User: An arginine on one of this target's helices, next to a tyrosine, faces both chains of my antibody Fv. The target is an HTH domain-containing protein from Thiothrix eikelboomii.

Target sequence: MKPFAKVFTLKRWELISELKKFGAVSIYELAKRLDRHYRNVHQDVALLSEWLVIEKDEHGKVFVPWDEIDVRLPLPVAA

Starting Fv: VH: EVKLLESGGGLVKPGGSLKLSCTASGITVSLDFMSWVRQIPEKRLEWVASIYEDGSTDYPDSVAGRFTISRDNVRNILYLQMSSLRSEDTALYYCARGLDLDYWGQGTLVTVSS VL: DIVMTQAAFSNPVTLGTSASISCRSTKSLVDPDGKNSLYWYLQKPGQSPQLLIYQVSKRFSGVPNRFSSSGSGTDFTLRISRVEAEDVGVYYCAQDYNKSMTFGGGTKLEIK

Computed backbone of the complex, before any changes:
Amino acid sequence: MKPFAKVFTLKRWELISELKKFGAVSIYELAKRLDRHYRNVHQDVALLSEWLVIEKDEHGKVFVPWDEIDVRLPLPVAA
Amino acid sequence: EVKLLESGGGLVKPGGSLKLSCTASGITVSLDFMSWVRQIPEKRLEWVASIYEDGSTDYPDSVAGRFTISRDNVRNILYLQMSSLRSEDTALYYCARGLDLDYWGQGTLVTVSS
Amino acid sequence: DIVMTQAAFSNPVTLGTSASISCRSTKSLVDPDGKNSLYWYLQKPGQSPQLLIYQVSKRFSGVPNRFSSSGSGTDFTLRISRVEAEDVGVYYCAQDYNKSMTFGGGTKLEIK
């Protein structure tokens, strides 16, 4: 399993945010709107789907179903 | 294991039509990026068609309007419909999988000659 | 279209020595994500092309580590250390920057 920081890069956060605004679109259309290479977007979508951030509808389009993502980062407890 | 097998090549006169097939196993054609690439007899490799997972297609100008890539998702077959064939379309035609073209078939020969 | 240029022949090499094959593009292949969409393929005599290198420097599964590739932007080099007889064939570079994939003309590796 990949660590959180390697999964949620700045480019991937941008992808999540823009996909939420776009609604359900194909990966091809998402890459076009992001002005990013299809292969890189396809890889990002696959990874983010593994982390349950992105889902695919019955027509094969991808979307972000959540309104927020909660990240909790525990810090060491001081004595 | 991924296996790709092209068929449907042959001899055809200029202006004619031909439909190539690529039978795939070990992958699902509708879930992957698929391409046709041809090799002109001397040496040159030339991309001629691609189809995306959503069915969108791309072609170079050299074949745009004459070639159509399509697929049969039930039979897991990739197609290339060629029309208005010219002598410069004579080549060995490969189907190839993925954006990296990491698996290629053995090719099917198309000869366009009078 | 982005033109990929290769010399048609490498200098003939002695078995066990190193070879280099150059590839040049007419446009920078660095995409908005900072990655290069540059590939190397080998076509051995009588065979289909096979993928060697993707994303400039990543070796495909099963490719020996004596194959390496470097470069960025417009200039790329494939290096083969300790050339073996099985390395004979034609080496193609290719780009996939903007969906208009193009191949170099191929460089034939010859053994002295």

Model: That is the target's R39, beside Y38, with numbering sequential along each chain. Every structure and outcome here is computed, with nothing measured in a lab. Each candidate is compared with the working design, the best so far.

User: Heavy-chain L99, in CDR-H3, rests against target Y38 and R39. Will L99P let the binder engage more strongly?

Model: No, less strongly, the model predicts, and it cannot place the complex reliably. Proline restricts the backbone, which may not suit the loop in this design.

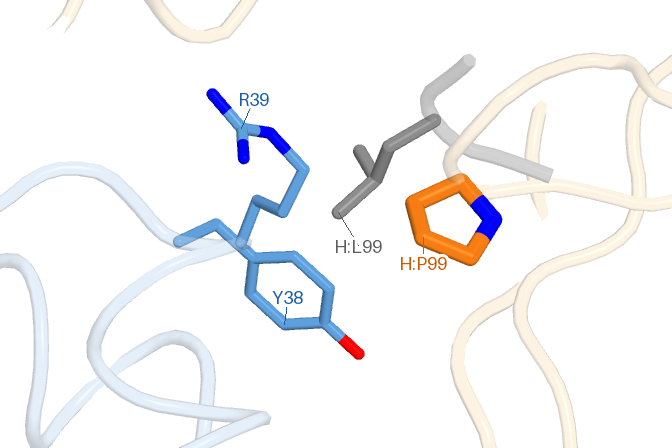
Heavy-chain L99P by target Y38 and R39, with the old side chain gray, the new orange and target residues blue. Throughout, dashed lines are the polar contacts of just the one model drawn; the discussion ignores those that don't recur across predictions.

User: Light-chain S37 grazes target H37 and R39, and light-chain K99 hydrogen-bonds to target Y28. Do S37G and K99D together tighten or loosen the complex?

Model: Neither; the modelled binding is about unchanged. Glycine makes no lasting contact and aspartate only brushes target H37 and Y38, so the lysine's bond seems dispensable.

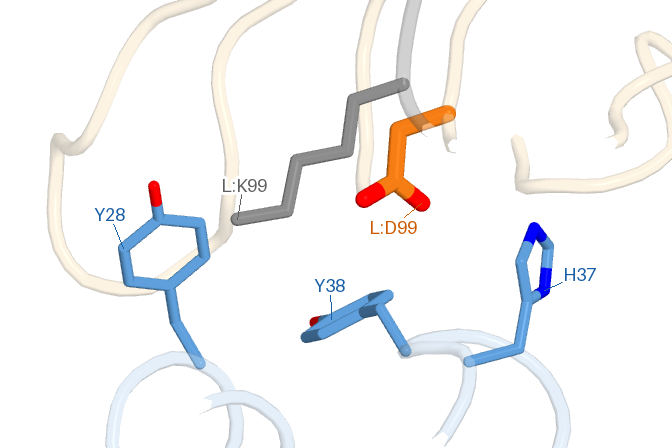
Light-chain K99D with target Y28, H37 and Y38.

User: Heavy-chain Y52, in CDR-H2, lies against target Y28 and Y38. Any binding benefit from Y52D?

Model: None. It's a predicted liability, with no dependable binding geometry. A small, charged group is probably a poor substitute for a ring beside those tyrosines.

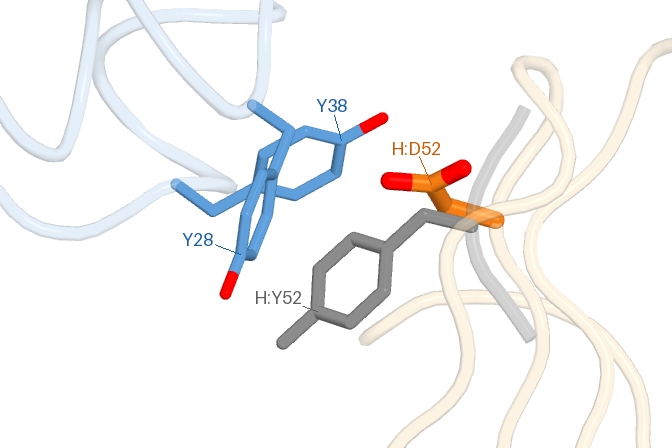
Heavy-chain Y52D laid onto the earlier design's pose, with target Y28 and Y38.

User: Heavy-chain S56 also touches target Y28. Is S56P an improvement or a regression?

Model: A predicted regression, and the docking becomes uncertain. Proline may distort CDR-H2 where it meets that ring.

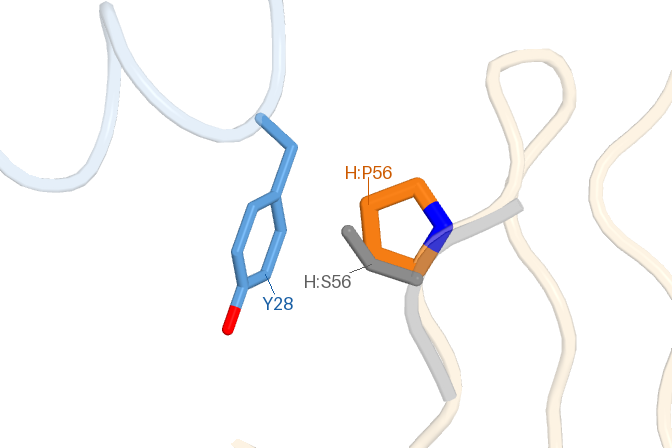
Heavy-chain S56P beside target Y28.

User: Does heavy-chain S56H, at that same Y28 contact, damage the interface?

Model: No, it likely benefits binding in the model. Histidine stays against target Y28, plausibly offering it more surface. The gain comes despite losing hydrogen bonds from heavy-chain E53 to target Y38 and from light-chain P32's backbone to target K11. S56H joins the working design.

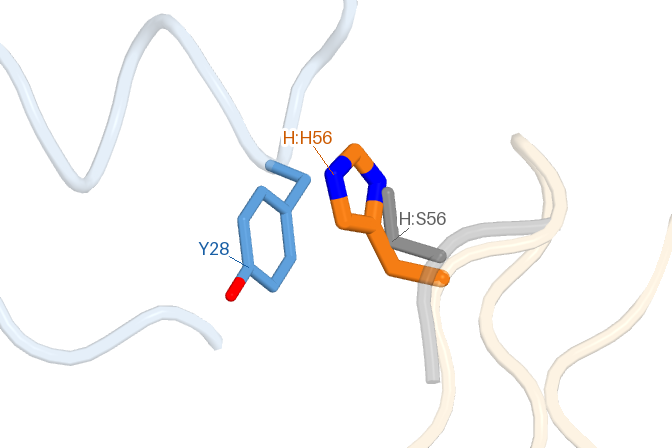
Heavy-chain S56H beside target Y28.

User: Heavy-chain D54 hydrogen-bonds to target S26. Does D54R make the binder bind better?

Model: No, it is predicted to bind worse, with no trustworthy placement. A long, positive side chain probably cannot replace a short acceptor at that serine.

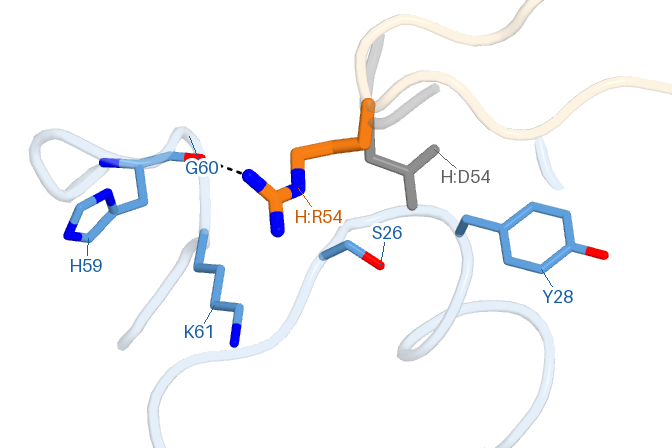
Heavy-chain D54R with target S26, Y28, H59, G60 and K61.

User: Light-chain D31, in CDR-L1, hydrogen-bonds to target N40. Will D31S strengthen engagement?

Model: No, predicted engagement weakens. Serine only skims target H37 and N40, and heavy-chain L99 loses a backbone hydrogen bond to target R39. This basic patch likely prefers aspartate's reach and charge.

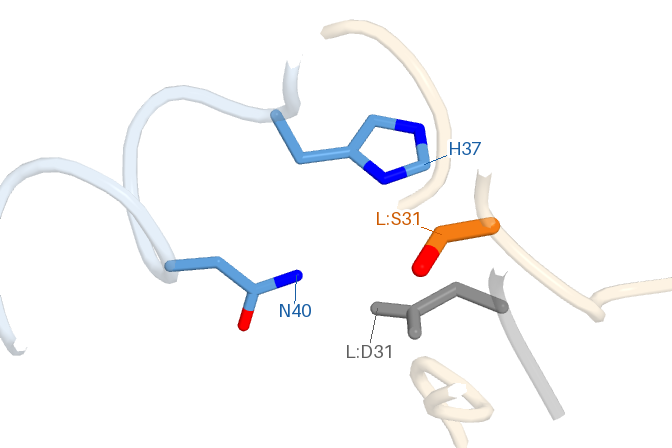
Light-chain D31S with target H37 and N40.

User: Heavy-chain L31, in CDR-H1, has no consistent target contact. Does L31F tighten or loosen the complex?

Model: It tightens the modelled complex. Phenylalanine reaches target H59 and G60, while heavy-chain E53 now touches target I27 and hydrogen-bonds to the backbone of I27 and Y28. The ring may help seat the neighboring loop. L31F carries forward.

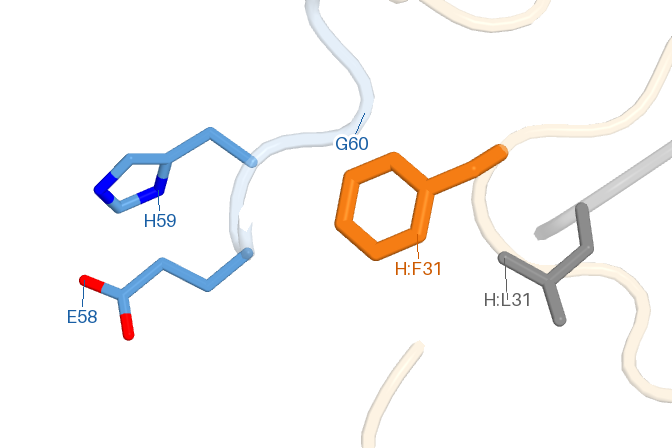
Heavy-chain L31F with target E58, H59 and G60.

User: Back to heavy-chain Y52, against target Y28 and Y38. Any benefit from Y52F?

Model: No predicted benefit, no harm. Phenylalanine keeps both contacts, suggesting that the ring matters more than the hydroxyl. The working design retains tyrosine.

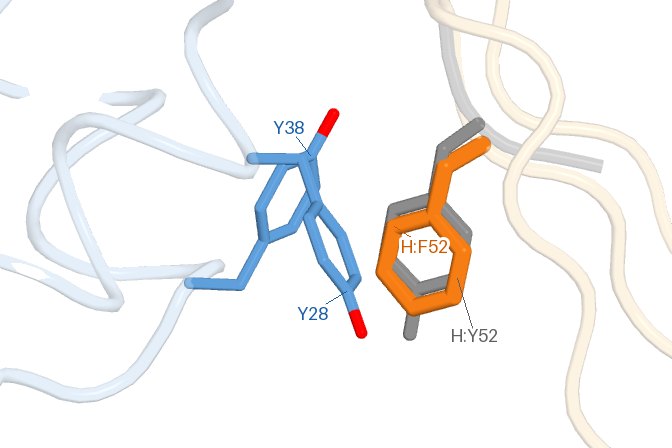
Heavy-chain Y52F with target Y28 and Y38.

User: Heavy-chain D54 now touches target Y28 as well as bonding to S26. Is D54S an improvement or a regression?

Model: A regression in the model. Serine keeps target Y28 but loses S26, and heavy-chain F31 slips off target H59. With arginine also faring worse, aspartate's particular length and charge seem to matter.

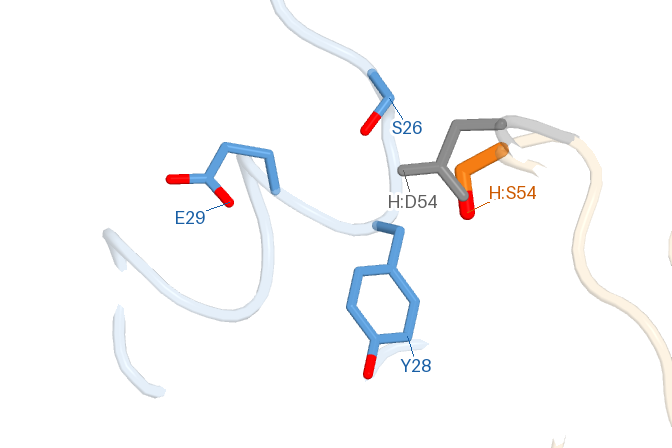
Heavy-chain D54S with target S26, Y28 and E29.

User: Heavy-chain F31 meets target H59 and G60, and heavy-chain E53 hydrogen-bonds to target Y38 and the backbone of I27 and Y28. Do F31L and E53T together damage the interface?

Model: Yes, predicted binding suffers badly, and no convincing arrangement emerges. An earlier working design docked with that leucine, so losing the carboxylate at 53 probably adds to the cost of losing the ring.

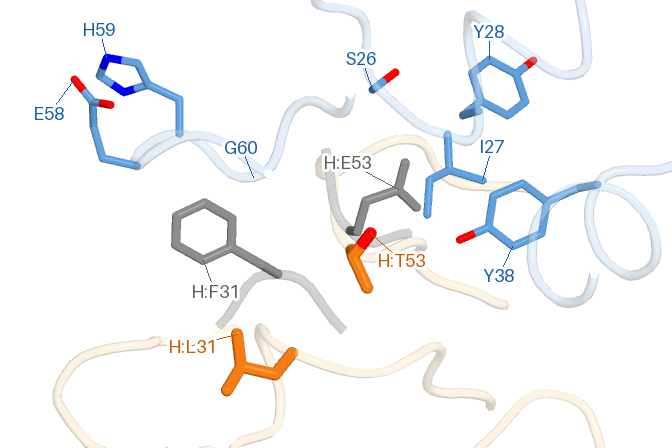
Heavy-chain E53T and F31L with target S26, I27, Y28, Y38, E58, H59 and G60.

User: Heavy-chain E53 has those same bonds, and heavy-chain L99 contacts target Y38, R39 and H42, with a backbone hydrogen bond to R39. Do E53D and L99P together improve binding?

Model: Yes, predicted binding goes up. Aspartate keeps the hydrogen bonds and nestles against target S26 and I27. Proline holds all three contacts without the backbone bond, and heavy-chain D32 gains a hydrogen bond to target H42. The shorter acid may seat the binder differently, but neither swap can take sole credit. Proline's earlier setback suggests that its effect depends on context. Both carry forward.

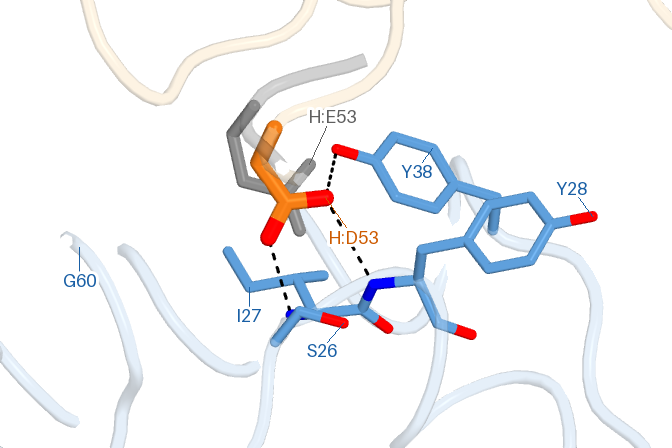
Heavy-chain E53D with target S26, I27, Y28, Y38 and G60.

User: Light-chain S37 just brushes target R39. Will S37A let the binder engage more strongly?

Model: No, about as strongly in the prediction. Alanine settles against the arginine, apparently too small a gain to matter, and is not kept.

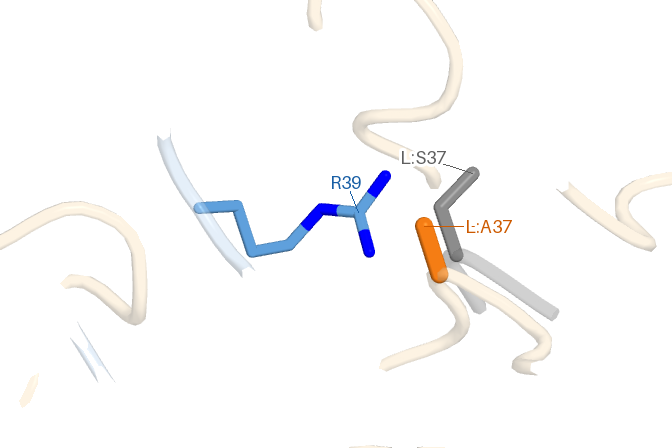
Light-chain S37A beside target R39.

User: Heavy-chain F33 leans on target Y38. Does F33L tighten or loosen the complex?

Model: It loosens the modelled complex. Leucine still touches Y38, and heavy-chain F31 picks up target K56, but heavy-chain D53 loses its bond to Y38 and D54 loses target S26. The ring probably helps hold that network in position.

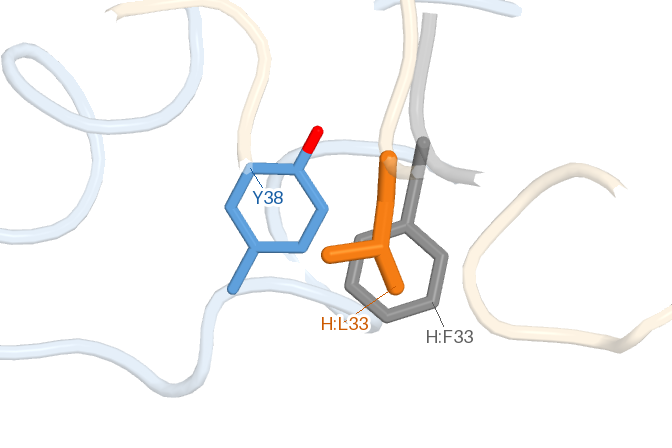
Heavy-chain F33L beside target Y38.

User: Light-chain M101, in CDR-L3, makes no regular target contact. Any benefit from M101Y?

Model: Neither benefit nor harm is predicted. Light-chain D96 gains contact with target R39, but the tyrosine itself seems too distant to contribute.

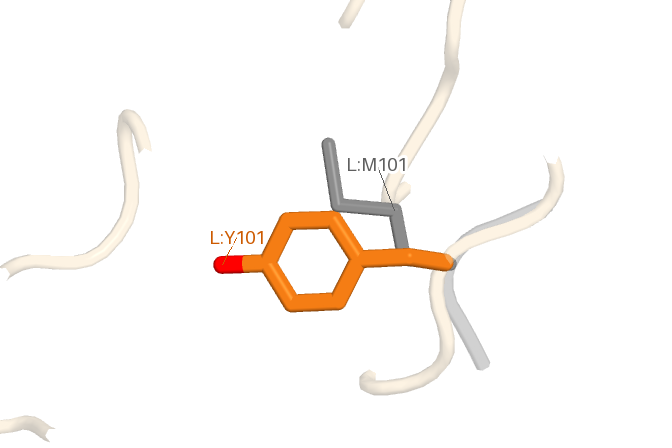
Light-chain M101Y, with no target residue close enough to draw.

User: Light-chain P32 sits against target H37. Is P32S an improvement or a regression?

Model: Neither; it performs on par in the model. Serine only grazes target K11 and H37, so proline's contact appears to contribute little.

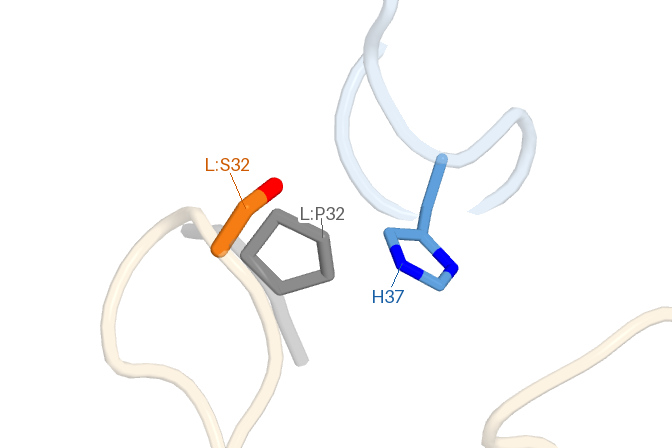
Light-chain P32S beside target H37.

User: With light-chain P32 on target H37 and light-chain S37 near target R39, does combining P32S and S37A damage the interface?

Model: No, predicted binding holds. Serine skims H37, alanine meets R39, and light-chain Y97 loses its backbone hydrogen bond to H37. These small changes seem tolerated together, as they are separately.

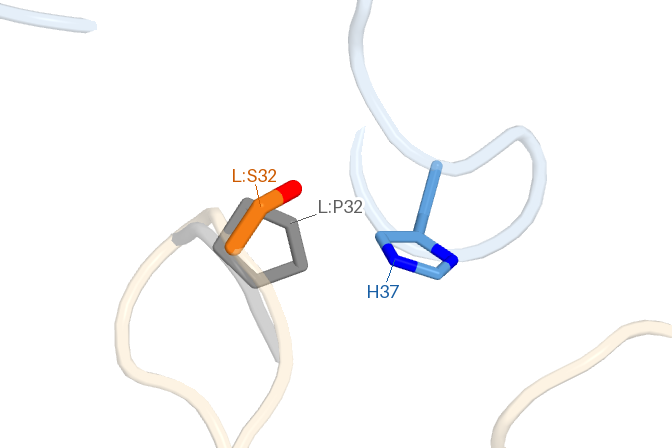
Light-chain P32S, from the paired candidate, beside target H37.

User: Does light-chain P32Q, replacing that same proline on target H37, make it bind better?

Model: No, predicted binding stays about the same. Glutamine touches target R36 and hydrogen-bonds to target D35's backbone. Light-chain D33 adds contacts with target R36 and H37, and light-chain K35 with target N40. The contacts don't explain why no gain follows.

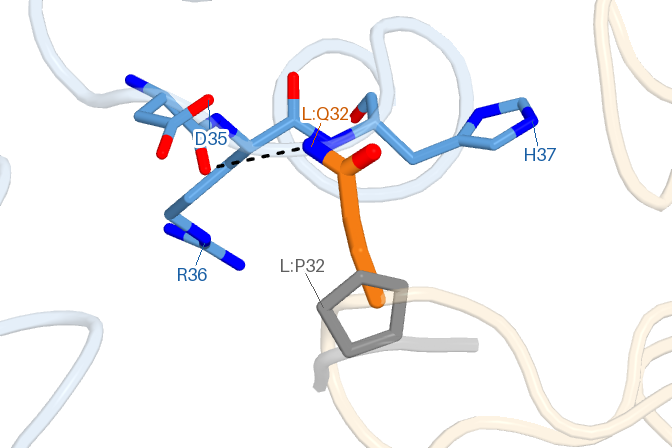
Light-chain P32Q with target D35, R36 and H37.

User: Which design comes out best overall?

Model: The one with heavy-chain L31F, E53D, S56H and L99P and the original light chain. Its modelled interface is confident, and it is predicted to bind far better than the start.

Final Fv: VH: EVKLLESGGGLVKPGGSLKLSCTASGITVSFDFMSWVRQIPEKRLEWVASIYDDGHTDYPDSVAGRFTISRDNVRNILYLQMSSLRSEDTALYYCARGPDLDYWGQGTLVTVSS VL: DIVMTQAAFSNPVTLGTSASISCRSTKSLVDPDGKNSLYWYLQKPGQSPQLLIYQVSKRFSGVPNRFSSSGSGTDFTLRISRVEAEDVGVYYCAQDYNKSMTFGGGTKLEIK

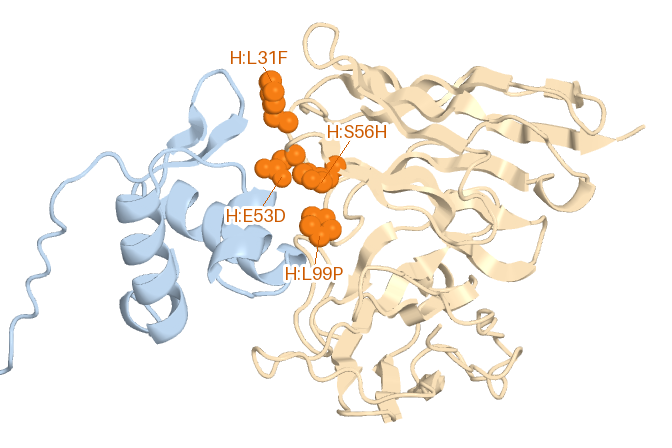
The final complex, target pale blue and binder pale orange, with side chains that differ from the start as orange spheres.

User: What does this target want from a binder?

Model: The predictions favor rings around its tyrosines: heavy-chain F33 on Y38, tyrosine or phenylalanine at heavy-chain 52 against Y28 and Y38, and heavy-chain H56 on Y28. Heavy-chain F31 extends the interface to target H59 and G60.

They also favor short acids: heavy-chain D53 for target Y38 and the I27 and Y28 backbone, and heavy-chain D54 for target S26. Light-chain D31 bonds to target R39 and N40, while light-chain D33, never swapped, pairs with target K11 and R36. Heavy-chain P99 covers target Y38, R39 and H42, but is supported only alongside D53 and the earlier gains.

The predictions argue against removing those rings or acids, and against proline at heavy-chain 56. Light-chain positions 32, 37, 99 and 101 tolerate the swaps tried but offer no computed gain.